# A nanobody against a helical face of TraA

The binder covers a mostly helical surface of the Ti-type conjugative transfer relaxase TraA from Sphingobium yanoikuyae, where aliphatic side chains lie among serines, a glutamine and several charged residues. All structures and binding effects here are computed, and none of these binders has been made or tested.

Target sequence: MKGGIHRISSDRFIADWQSSDSQRQALSRSGDHNASGKVREAMAGMAKGLERDPQLESLLRNRTQELGLSSQSGQSLSQDLQRHLGRSLGRGLGL

Starting nanobody (VHH): DVQLQASGGGSVQAGGSLRLSCVASQNIPGPVPMGWYRQVPGSQRERVALILYLRTIFAGSVEGRFTISRDNAKNSIYLQMNNLKPEDSAVYYCRAFQYGDYWGQGTQVTVSS

Folding the sequences together gives this model.
């Protein structure tokens, strides 16, 4: 695929992730933990999907700050994103 | 501040349909959660439907009968209510929530048997 197609895919993933993360937090603040949990599950699925899309994963590695990651580990982006979801439960680390 | 204007309520017979509209006074980004809640006197508002970025959520009692949609160009969401039942009678409120928690004025839906 051409570079324009890959740019659109990474832009779409980032937009979906940012929007979903914002919605998850807003629903949690409103007390709707059931709806917030459903959004978290959907985001976890997006992260795991990167395990089957190495081109997209590679493009996203240059844009991790836009996904809410402050630093990279030596682990896969999927693992980093799923860890982020655990940390962002109420804006803190999960225990 | 964002203001939400709900409309489309009214009276129908059981089995009928209504379409509720909620228009925002300003552009609301598409990812902002929006939805519909309803309230009968003496009860708390209950969630009827939410439209989220990647999915919709419905109360079990309306699933299969109601649909929700968003038109970002018109800053609007819609609730299509089909096969209405008397127990759907309530005041319906639209809501937008992300950074601010905004509610519309209610619109009355009355379903007669």

Residues are numbered sequentially along each chain, without an antibody numbering scheme.

In the starting model, binder P31 and P33 of CDR1 and L52 and Y53 of CDR2 gather around target Q23. Binder F97 of CDR3 rests on target A26 and L27, while binder I57 of CDR2 meets target A35 and K38. The binder's framework R47 forms a salt bridge with D32 in a target loop. Each mutant is built from the best design so far and compared with it.

## Around target Q23 and along the rim

With L54A introduced, the binder's predicted affinity for the target falls. In CDR2, L54 only grazes target D16, S20 and M46, yet the alanine mutant has no reliable pose. Such light contacts explain little, though leucine may fill space that a methyl group cannot.

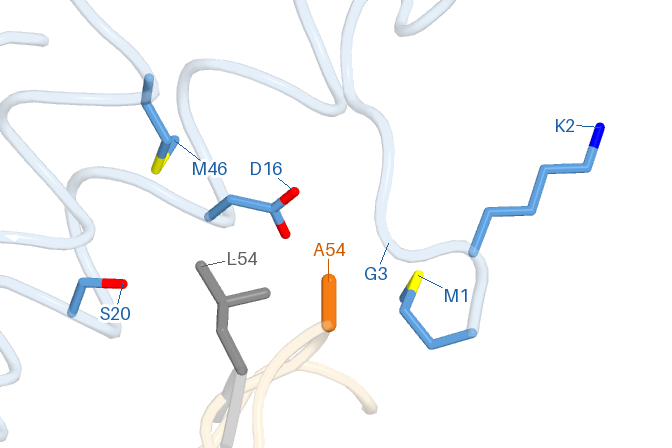
Binder substitution L54A near target D16, S20 and M46, with the old side chain gray, the new one orange and target residues blue. Each close-up shows one of several predicted models, with close polar atoms joined by dashes; a bond that most other predictions lack is treated as absent in the text.

When you put P33L into the binder, affinity is predicted to drop. The CDR1 proline lies against target Q23, and with leucine there the binder cannot be placed with confidence. The longer side chain may be too much for the space beside the helix.

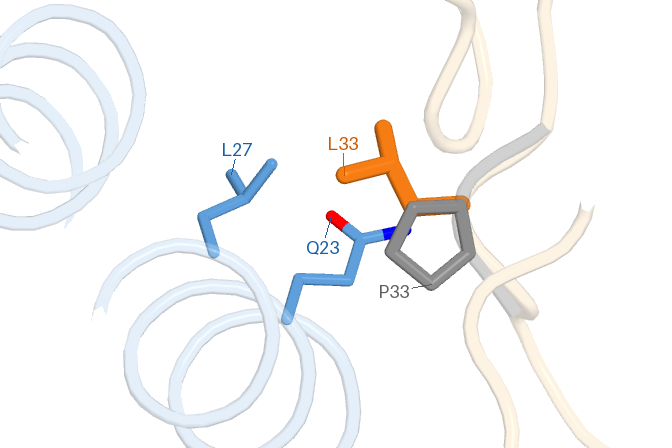
Binder substitution P33L, overlaid on the earlier pose, with target Q23 and L27.

The modeled complex suggests that Y99D leaves binding about the same, so it is not kept. In CDR3, Y99 just brushes target S22, and aspartate finds no lasting partner. Elsewhere, binder Y53 gains contact with target R12 while binder F97 loses target L27. Position 99 appears peripheral enough to tolerate a charge.

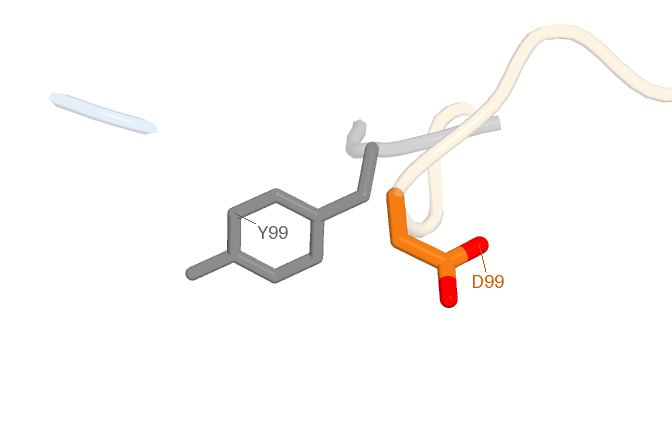
Binder substitution Y99D, with the old binder overlaid on the new pose.

With Y53E in place, computed affinity declines. The tyrosine hydrogen-bonds to target D16, leans on D16 and S19, and makes a backbone hydrogen bond with Q23. The mutant yields no dependable complex, plausibly because glutamate brings a negative charge up to the target's aspartate.

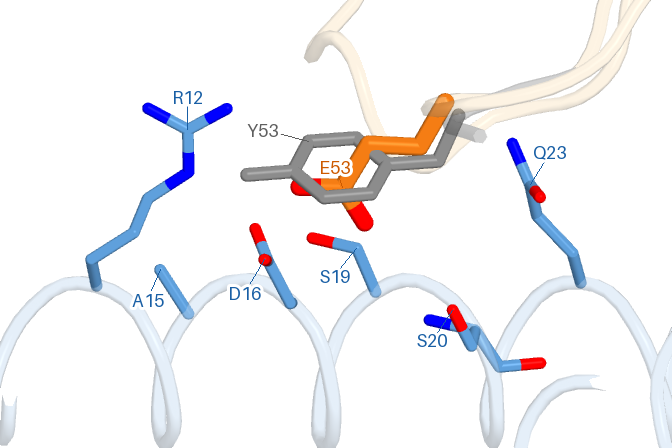
Binder substitution Y53E, overlaid on the earlier pose, with target D16, S19 and Q23.

Putting L52I and I57G into CDR2 together lowers the expected affinity. Binder L52 covers target Q23 and L27, and I57 covers target A35 and K38. Isoleucine moves a branch closer to the backbone, glycine removes a side chain altogether, and the resulting pose is uncertain. Either change could spoil the packing.

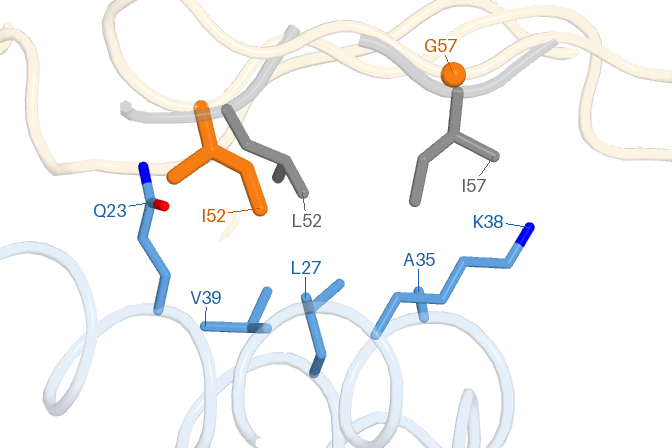
Binder substitutions L52I and I57G, overlaid on the earlier pose, with target Q23, L27, A35 and K38.

The model suggests that Y53F with I57S loosens binding. Phenylalanine lacks the hydroxyl that can bond to target D16, and serine offers much less nonpolar surface to target A35 and K38. No trustworthy pose emerges, and the two effects cannot be separated.

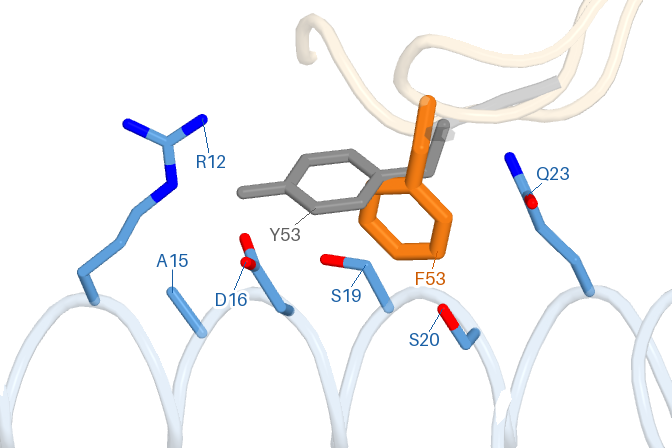
Binder substitution Y53F, overlaid on the earlier pose, with target D16, S19 and Q23.

## CDR1, CDR3 and the target helix from S22 to S30

With F97R introduced, predicted affinity falls. The phenyl ring lies on target A26 and L27, whereas the arginine mutant has no well-defined placement. A flexible, charged side chain is probably a poor match for that nonpolar patch.

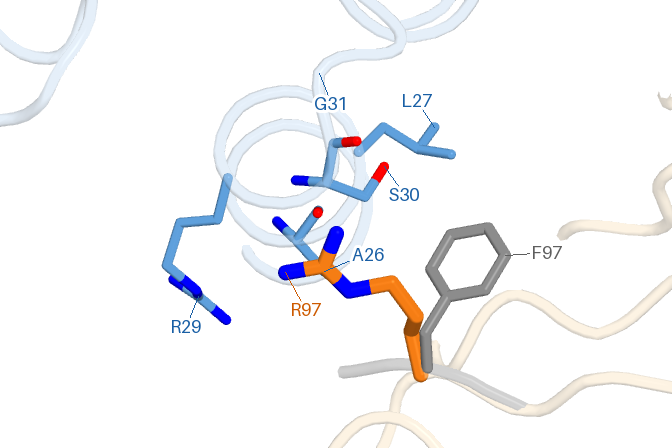
Binder substitution F97R, overlaid on the earlier pose, with target A26, L27, R29 and S30.

When you put R95Y into CDR3, modeled affinity decreases, and the starting sequence remains the best design so far. The arginine makes only glancing contact with target S30, and the tyrosine mutant cannot be positioned reliably. The contacts do not account for this loss.

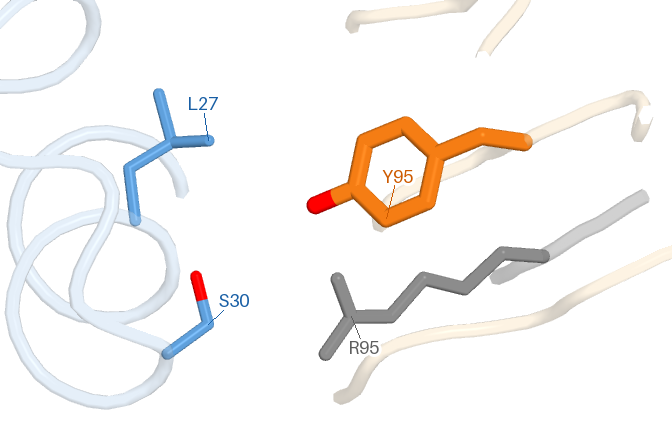
Binder substitution R95Y near target L27 and S30.

The modeled complex suggests that P33V tightens binding greatly, and the substitution is carried forward. Valine sits against target Q23 just as proline does, so no new partner explains the gain. Since leucine fares poorly here, a compact, branched side chain may simply fit the space better.

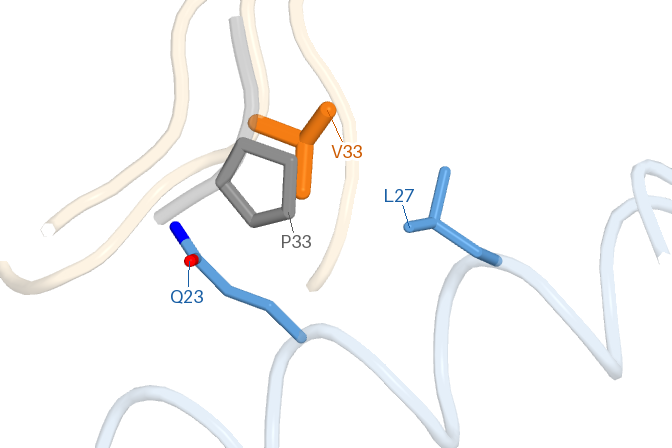
Binder substitution P33V beside target Q23 and L27.

With F58W and Y99W added to the V33 design, predicted affinity falls sharply. Binder F58 in CDR2 skims target K38, and binder Y99 skims target S22. With both tryptophans, the binding geometry becomes uncertain. Extra bulk at the rim may interfere, but neither substitution can be singled out.

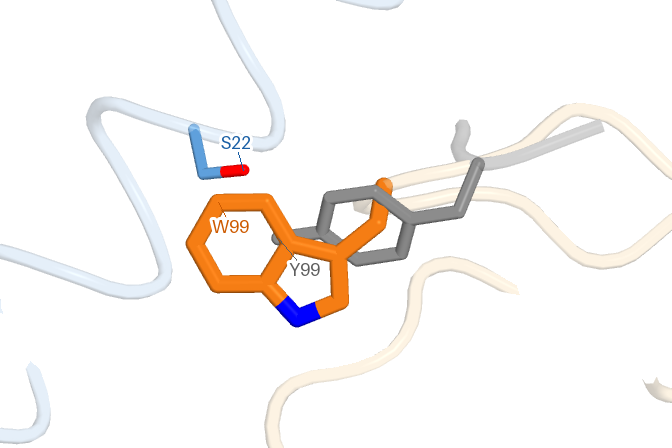
Binder substitution Y99W near target S22.

When you put V33N into the binder, computed affinity drops steeply. Asparagine keeps valine's contact with target Q23 and even adds a hydrogen bond to it. That bond may not repay the cost of stripping water from an amide in a site better suited to a small nonpolar group.

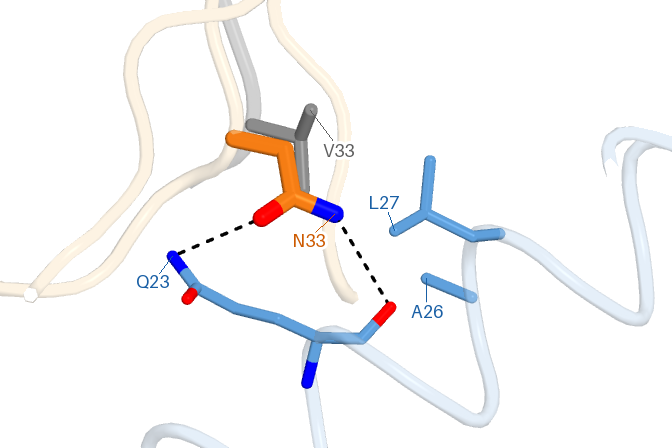
Binder substitution V33N with target Q23, A26 and L27.

Modeling suggests that F97Y makes binding much weaker. In the best design so far, F97 rests on target A26, L27 and S30, but the tyrosine mutant has no convincing pose. The only addition is a hydroxyl, which implies little room, or little tolerance for polarity, at the ring's tip.

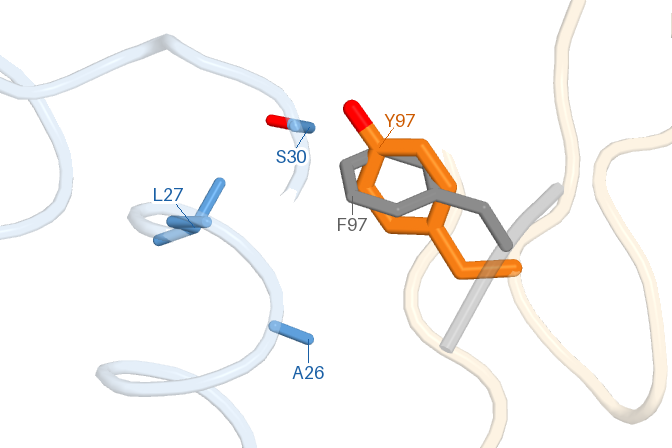
Binder substitution F97Y, overlaid on the earlier pose, with target A26, L27 and S30.

With V33Y and F97T introduced together, expected affinity is far lower. A large ring replaces the valine against target Q23, and a small polar residue replaces the ring on target A26, L27 and S30. The complex is no longer modeled with confidence. Crowding at one site and lost packing at the other are both plausible.

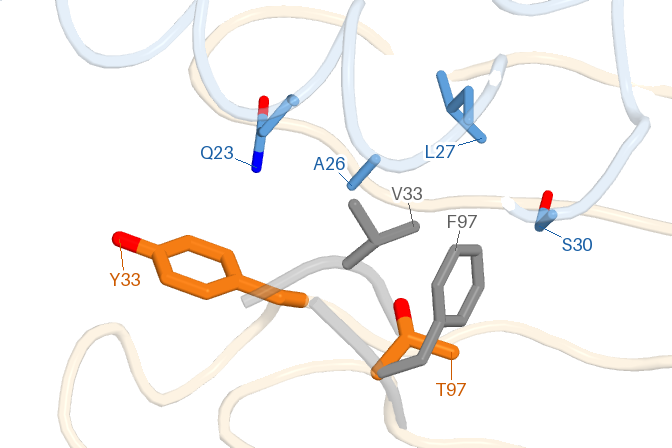
Binder substitutions V33Y and F97T, overlaid on the earlier pose, with target Q23, A26, L27 and S30.

## The polar flanks and the target helix from K38 to A42

When you put Y53Q into the V33 design, predicted affinity rises greatly, and this mutant becomes the best design so far. Glutamine preserves tyrosine's hydrogen bond to target D16, its packing against D16 and S19, and the backbone bond with Q23. Elsewhere, binder P31 gains contact with target S22, and binder Y99 with target R29. Unlike glutamate or phenylalanine, glutamine can donate a side-chain hydrogen bond to aspartate, and being slimmer than tyrosine it may let the neighboring loops settle closer.

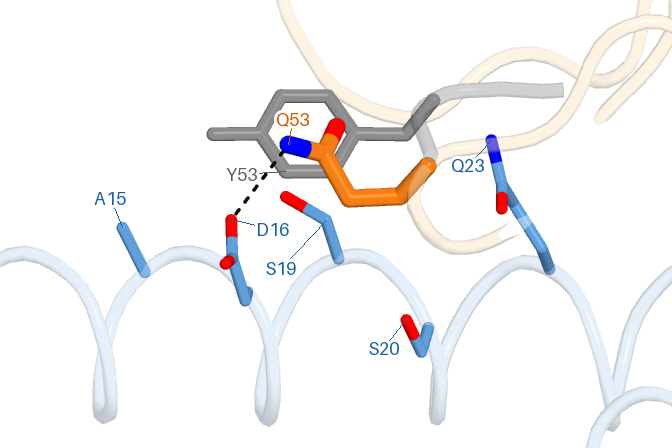
Binder substitution Y53Q with target D16, S19 and Q23.

The modeled complex suggests that R55I with Q98N tightens binding, and both are kept. In CDR2, R55 lies against target K38, a like charge, whereas isoleucine is neutral and also reaches target V39 and A42. In CDR3, Q98 hydrogen-bonds to target S22 and has a backbone bond with R29. The shorter asparagine hydrogen-bonds to both and rests on target A26, while binder Y99 loses its contact with target R29. The gain could come from either substitution or both.

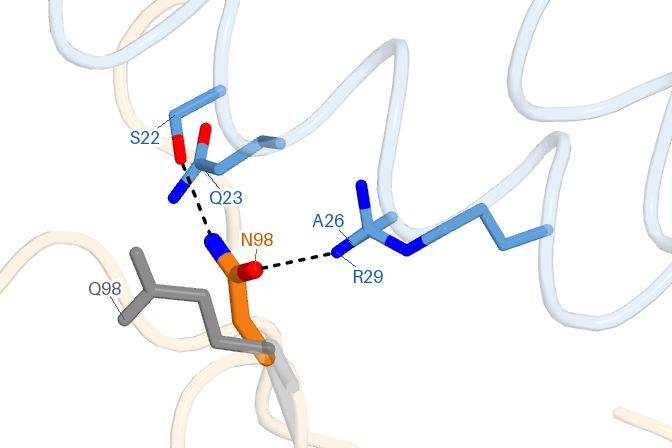
Binder substitution Q98N with target S22, A26 and R29.

With I55M introduced, predicted affinity holds roughly steady, and isoleucine stays. Methionine retains the contacts with target K38 and V39 but gives up A42, which suggests that this site accepts more than one hydrophobic shape.

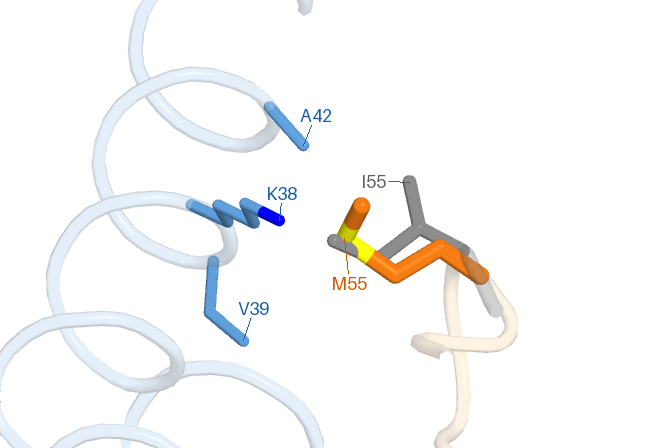
Binder substitution I55M with target K38, V39 and A42.

## The whole interface

The best design overall carries P33V, Y53Q, R55I and Q98N. It is predicted to bind far better than the starting nanobody, and its interface is modeled with confidence.

Final sequence: DVQLQASGGGSVQAGGSLRLSCVASQNIPGPVVMGWYRQVPGSQRERVALILQLITIFAGSVEGRFTISRDNAKNSIYLQMNNLKPEDSAVYYCRAFNYGDYWGQGTQVTVSS

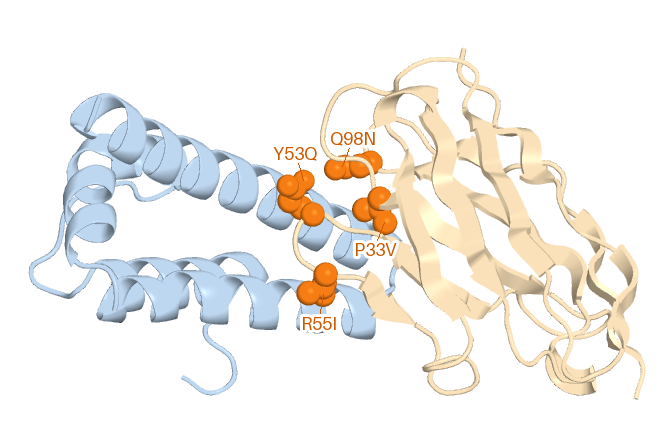
The final complex, with the target pale blue, the binder pale orange and the side chains that differ from the start as orange spheres.

The predictions favor a closely fitted nonpolar center over target Q23, A26 and L27, supplied by binder V33, L52 and F97. Position 33 does best with compact valine, and position 97 with an unsubstituted phenyl ring. Beside that center, they favor neutral hydrogen-bonding groups: glutamine at binder 53 facing target D16, and possibly asparagine at 98 bridging target S22 and R29, though its benefit is seen only together with R55I.

Aliphatic CDR2 residues complete the modeled interface. Binder L54 now lies against target D16, S20, A42, M43 and M46, isoleucine or methionine at 55 covers target K38 and V39, and binder I57 meets target A35 and K38. Binder R47 keeps its salt bridge to target D32, although no mutant probes its value.

The predictions argue against a negative charge opposite target D16, a longer or polar side chain at binder 33, polar or charged groups at 97, trimming L54 and putting tyrosine at 95. Paired substitutions also count, less certainly, against shrinking I57 or placing tryptophans at the rim. At the center of this site, they favor a snug nonpolar fit over an extra hydrogen bond.